Q: What is the target?

A: It is a TRASH domain-containing protein from Emticicia, possibly just one domain of it.

Target sequence: MLLAGQAAALQQTPTAQQAQPEEAQKDPVCGMKVKKDAKFRSVHREKEHLFCSKSCKERFDSNPEKYVKK

Q: What is the starting binder, and where does it sit?

A: It is a 94-residue minibinder with this sequence: SMREIQKEVVDTIKPIVNDFVKEGVTRKAAGDSIDRILAAAGKIADKNDLSVDEQADIKGLAEEVVTAIEKSADTGNADIAIKAVEKVEKKVNS

In silico complex, binder last:
């Protein structure tokens, strides 16, 4: 009766791909979104920070305490 | 639209560069001006909920000016920063 046993298709499509902008990390200097694979990075006090540009990374490295939350 | 957002970025940068030049293109003024420019671009990107790709357009405009400010401070030549602002202004108005 239930030839609808083609349920095998179910797991793929019924769901719209909702947005999946995972919570993107933000550059601590400029506040812009950065991708998880950003190439400009720095570790300060055991936290890794990502940057959207070399300029932001250099500014952070020169004075990290200016940009981190207390 | 992205064009209007780009114009907002340039309009925000222009007075910051004018202040930098007025302060004598010192390294301290350069650092302060660069901080203001980067923060302003980020605030505009956030206000408009830009994607990473969209914000790259306005970040490129800001970085061109940032690079010029560093060169002006390194050389004492204010014209470098002034011309960079003029260049990015042309881009957004063309």
């Amino acid at each position: 009766m239930l030839l609808a046993g083609q349920a095998a298709a179910l797991q793929q499509t019924p769901t719209a791909q909702q947005a999946q902008p995972e919570e993107a990390q933000k550059d601590p200097v400029c506040g812009m979104k950065v991708k998880k694979d950003a190439k400009f990075r720095s570790v300060h006090r055991e936290k890794e920070h990502l940057f959207c540009s070399k300029s932001c990374k250099e500014r952070f490295d020169s004075n990290p305490e200016k940009y981190v939350k207390k | 639209s992205m064009r209007e957002i780009q114009k907002e970025v340039v309009d925000t940068i222009k007075p910051i560069v004018n202040d930098f030049v007025k302060e004598g293109v010192t390294r301290k003024a350069a650092g302060d001006s660069i901080d203001r420019i980067l923060a302003a671009a980020g605030k505009i990107a956030d206000k408009n909920d830009l994607s990473v790709d969209e914000q790259a357009d306005i970040k490129g405009l800001a970085e061109e000016v940032v690079t010029a400010i560093e060169k002006s401070a390194d050389t004492g030549n204010a014209d470098i920063a002034i011309k960079a602002v003029e260049k990015v202004e042309k881009k957004v108005n063309s």

Its second and third helices and their connecting loop face a target site that includes loop residues V29, C30, M32, K33, K35, C52 and S53, and helical residues S55, C56, E58, R59, K66 and Y67. All structures and binding outcomes here are computed, not measured. Each mutant is compared with the template, the best design so far.

Q: What is the binding consequence of K to M at binder position 59?

A: Greatly enhanced binding is predicted, and this mutant becomes the template. K59, on the third helix, lies against target M32 and C52. Methionine keeps both and adds C30 and S53, while binder L38 settles against target V29 and S55, although binder D46 loses its salt bridge to K26. This sulfur-rich patch probably suits a flexible, nonpolar chain better than a charged one.

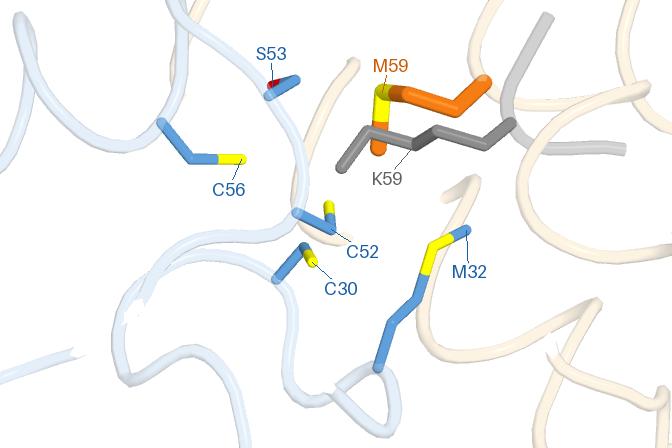
K to M at position 59 beside target C30, M32, C52, S53 and C56, with the old side chain gray, the new one orange and the target blue. Each close-up shows one of several predicted models, with close polar atoms joined by dashes; the text follows the consensus of the predictions, so the two can differ.

Q: If we introduce G to A at position 42, should the binder improve?

A: No, expect a steep decline. G42, on the second helix, grazes target C30 and M32, and with alanine the complex cannot be modelled reliably. There may be no room for even a methyl group.

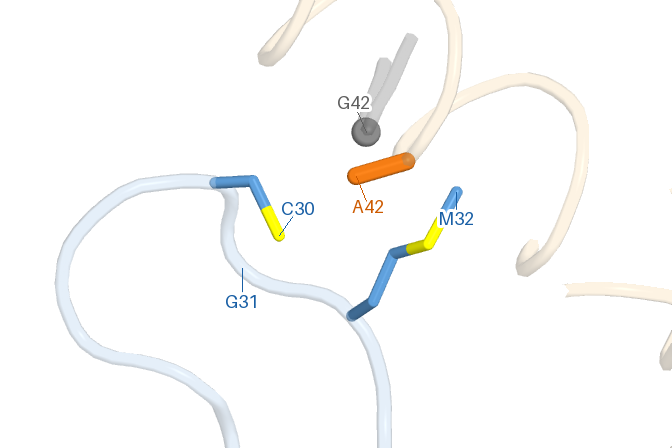
G to A at position 42, near target C30, G31 and M32.

Q: Q to Y at position 55 would impair recognition. True?

A: True, severely so in the prediction. Q55, on the third helix, rests against target M32 and K33 and hydrogen-bonds to the K33 backbone. Tyrosine leaves the binder's placement uncertain, perhaps because a bulky ring cannot reproduce the amide's bond.

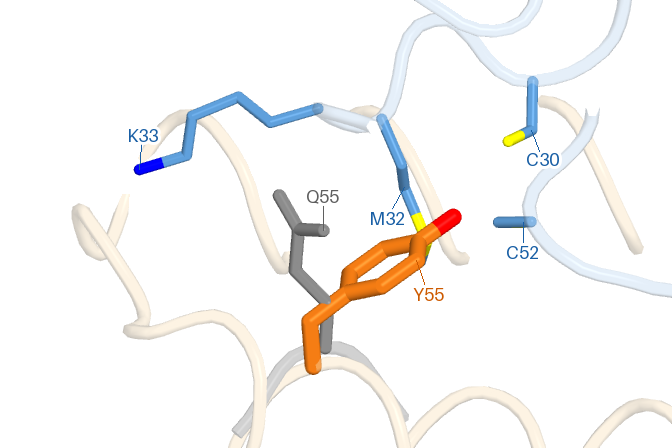
Q to Y at position 55, overlaid on the template's pose, with target M32 and K33.

Q: What happens with A to P at position 39, D to K at 49 and L to I at 50?

A: Predicted binding falls sharply. Position 39 still brushes target V29 and C30, but loop positions 49 and 50 let go of K33, including the backbone hydrogen bond from L50. Binder A45 also leaves target M32. Proline may distort the second helix and lysine may repel K33, but their effects cannot be separated.

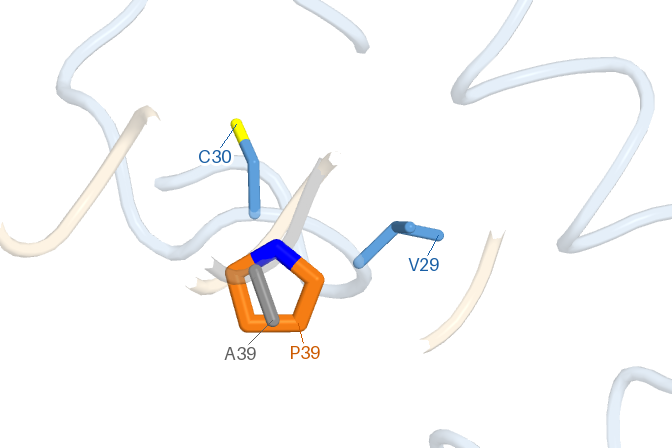
A to P at position 39, beside target V29 and C30.

Q: Is I to N at position 34, with L to D at 50 and Q to R at 55, a gain-of-binding mutant?

A: No, it is predicted to lose heavily, with no dependable binding arrangement. In the template, I34 leans on target R59, while L50 and Q55 hold K33. Disturbing both ends of the interface may be too much.

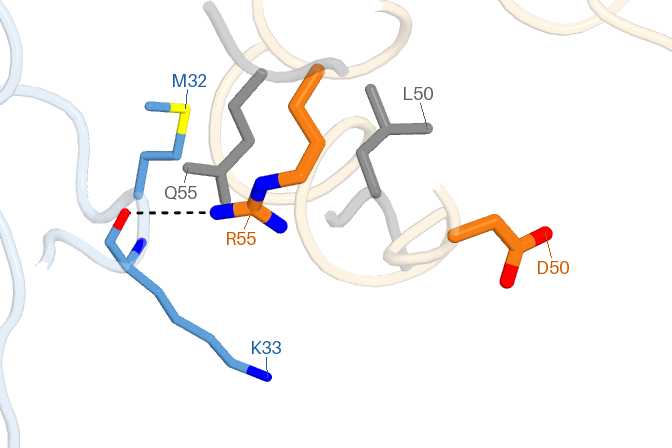
Q to R at position 55 and L to D at 50, near target M32 and K33.

Q: How does V to D at position 52 affect binding?

A: Predicted binding is greatly reduced. Both residues, early in the third helix, touch target K35, and binder D46 even regains its K26 salt bridge, so the contacts do not explain the loss. Aspartate forms no salt bridge with K35, whose hydrocarbon stem may prefer a nonpolar neighbor.

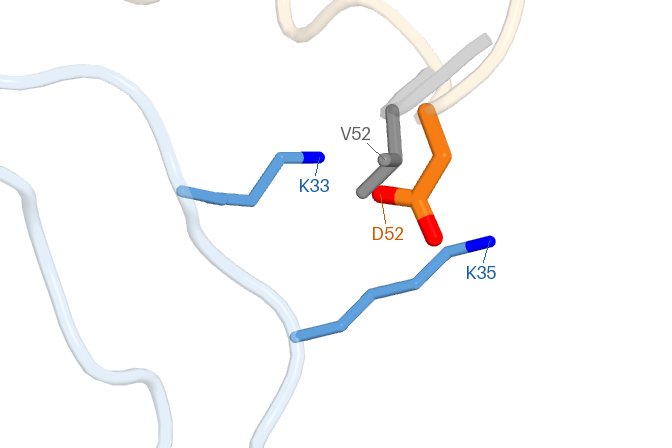
V to D at position 52, with target K33 and K35.

Q: Should we expect improvement from E to R at position 63?

A: No, expect a large decline. E63, on the third helix, hydrogen-bonds to target S53 and S55, including the S55 backbone. Arginine only skims S55. These serines probably want a hydrogen-bond acceptor, which arginine's side chain is not.

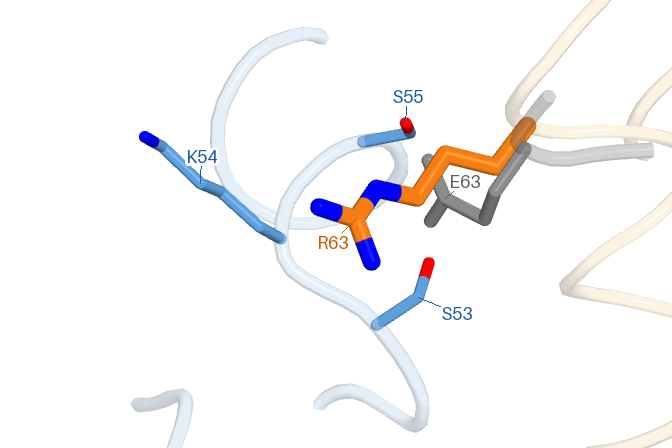
E to R at position 63, facing target S53, K54 and S55.

Q: G to D at position 31, V to I at 52 and M to K at 59 would impair recognition. True?

A: True, a large loss is predicted. Binder D31 gains salt bridges to target R59 and K66, and I52 keeps the K35 contact. However, lysine at 59 gives up target C30 and S53, and binder L38 loses V29, S55 and C56. Undoing the methionine is a plausible cause, though it is not isolated here.

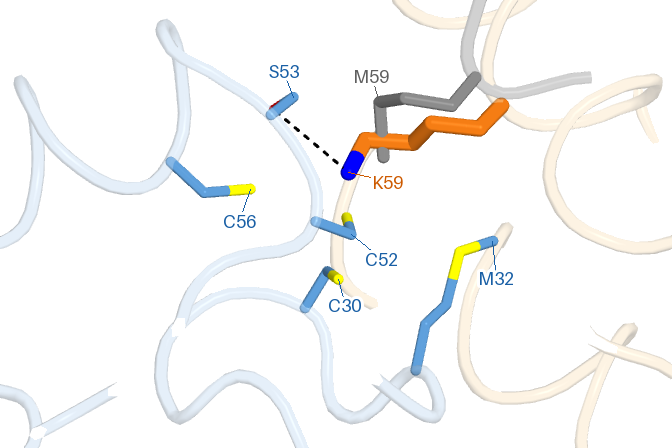
M to K at position 59, among target C30, M32, C52, S53 and C56.

Q: What happens with A to E at position 39, S to D at 51 and E to D at 63?

A: Binding likely goes down, by the prediction. Position 39 loses its light touch on target V29 and C30, while 51 still grazes K33. The shorter D63 bonds to target S55 but no longer S53. Any of these substitutions could contribute.

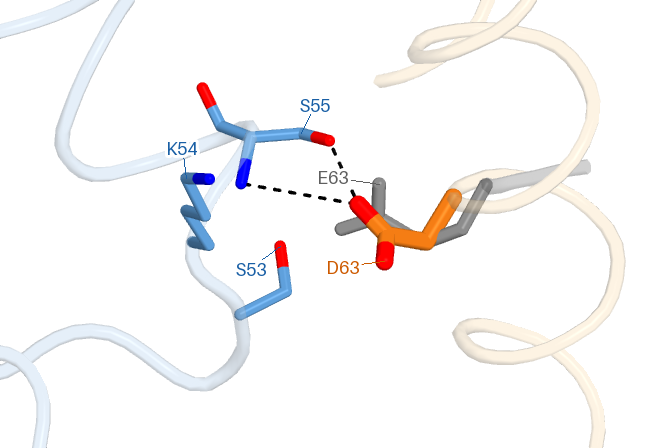
E to D at position 63, near target S53, K54 and S55.

Q: Does I to E at position 34 count as a gain?

A: No, it is predicted to lose substantially. On the second helix, glutamate replaces nonpolar contact with target R59 by a salt bridge. Meanwhile binder L38 loses target S55 and C56, and M59 loses S53. The charge pair seems to come at the expense of the central fit.

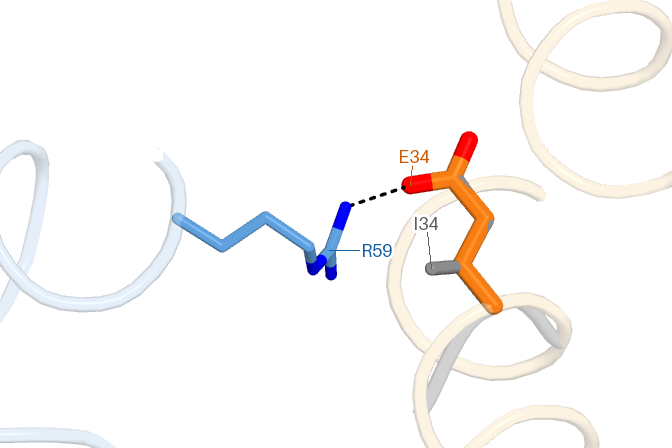
I to E at position 34 beside target R59, with the old binder overlaid on the new pose.

Q: What is the consequence of A to N at position 45?

A: Much weaker binding is predicted. A45, on the second helix, nestles against target M32, and asparagine yields no trustworthy complex. It could be too large, too polar or both.

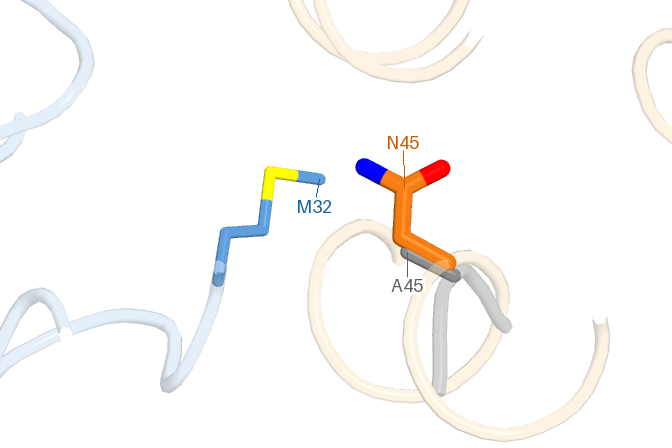
A to N at position 45, overlaid on the template's pose, with target M32.

Q: Should A to V at position 45 improve the binder?

A: No, expect another steep decline, again without a reliable placement. Valine is nonpolar, so size is the likelier shared problem beside target M32, although both replacements also favor helices less than alanine does.

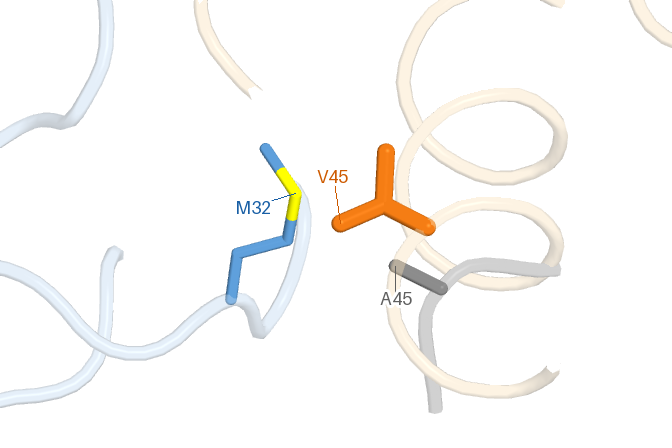
A to V at position 45, next to target M32.

Q: L to T at position 38, E to F at 63 and V to T at 66 would impair recognition. True?

A: True, predicted recognition suffers greatly, and the docking becomes uncertain. In the template, L38 covers target V29, S55 and C56, E63 bonds to the serines, and V66 brushes S55. Threonine offers less nonpolar surface and phenylalanine cannot make those bonds, so several causes are possible.

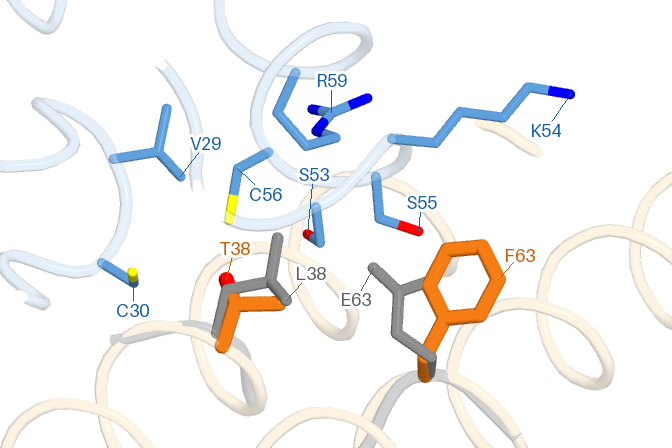
E to F at position 63 and L to T at 38, overlaid on the template's pose, with target V29, S53, S55 and C56.

Q: What happens with G to D at position 31, Q to Y at 55 and V to I at 66?

A: Predicted binding drops steeply, with no convincing complex. G31 and V66 only graze target R59 and S55, respectively, whereas Q55 grips K33. Tyrosine alone has a similar effect, and its companions do not rescue it.

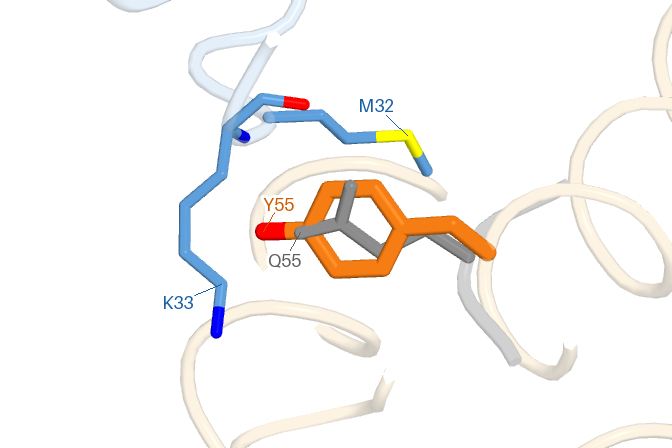
Q to Y at position 55, overlaid on the template's pose, beside target M32 and K33.

Q: Is V to I at position 52, with D to E at 53 and E to K at 70, a gain-of-binding mutant?

A: Yes, it is predicted to gain binding, and it becomes the template. I52 keeps the contact with target K35, and position 53 has no stable partner before or after. On the third helix, E70 sits near the like-charged target E58, while K70 forms a salt bridge with it. Turning repulsion into attraction is a plausible explanation, though no single substitution is isolated.

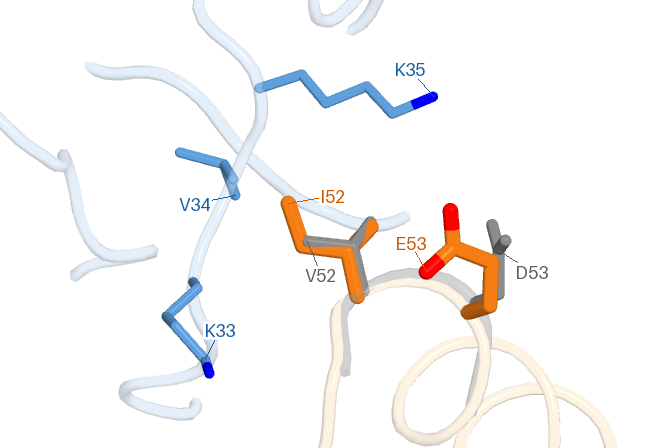
V to I at position 52 and D to E at 53, near target K33, V34 and K35.

Q: How does E to N at position 63 affect binding?

A: Predicted binding is essentially unaltered, so the template stays. Asparagine loses the hydrogen bond to target S53 but keeps one to S55, suggesting that a neutral acceptor suffices.

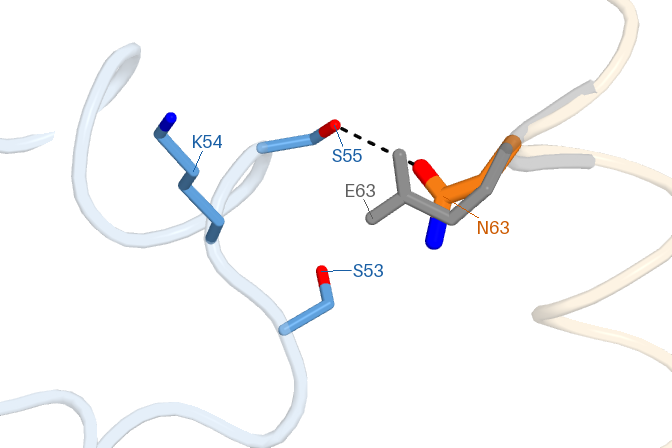
E to N at position 63, with target S53, K54 and S55.

Q: Should we expect improvement from T to L at position 67?

A: No, expect no meaningful change, and the template stays. Neither residue at this third-helix position makes lasting contact with the target.

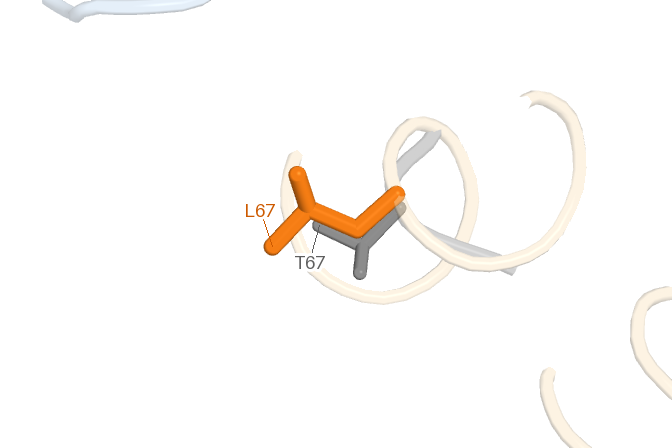
T to L at position 67, with no target residue close enough to draw.

Q: Which design is best overall?

A: The one carrying K to M at position 59, V to I at 52, D to E at 53 and E to K at 70. It is predicted to bind far better than the start, with a confidently modelled interface.

Final sequence: SMREIQKEVVDTIKPIVNDFVKEGVTRKAAGDSIDRILAAAGKIADKNDLSIEEQADIMGLAEEVVTAIKKSADTGNADIAIKAVEKVEKKVNS

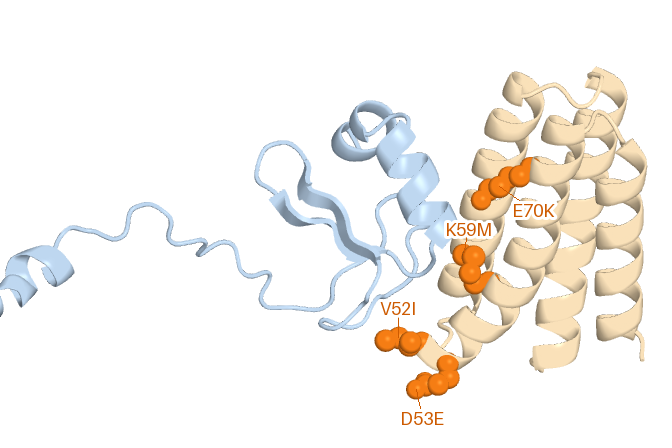
The final complex, with the target pale blue, the binder pale orange and the substituted side chains as orange spheres.

Q: What does this target want from a binder?

A: The predictions favor a snug, nonpolar center: binder M59, I58 and L38 over the target's cysteines, V29 and M32, with tiny G42 and A45 alongside. They favor Q55 and the L50 backbone holding target K33, a hydrogen-bond acceptor at 63 for target S55, and nonpolar residues at 34 and 52 against target R59 and K35. At the edges, the best design pairs binder D35 with target R59 and K66, and binder K70 with target E58.

They disfavor enlarging 42 or 45, tyrosine at 55, lysine at 59, arginine at 63 and acids at 34 or 52. An extra salt bridge is not expected to make up for a loosened center.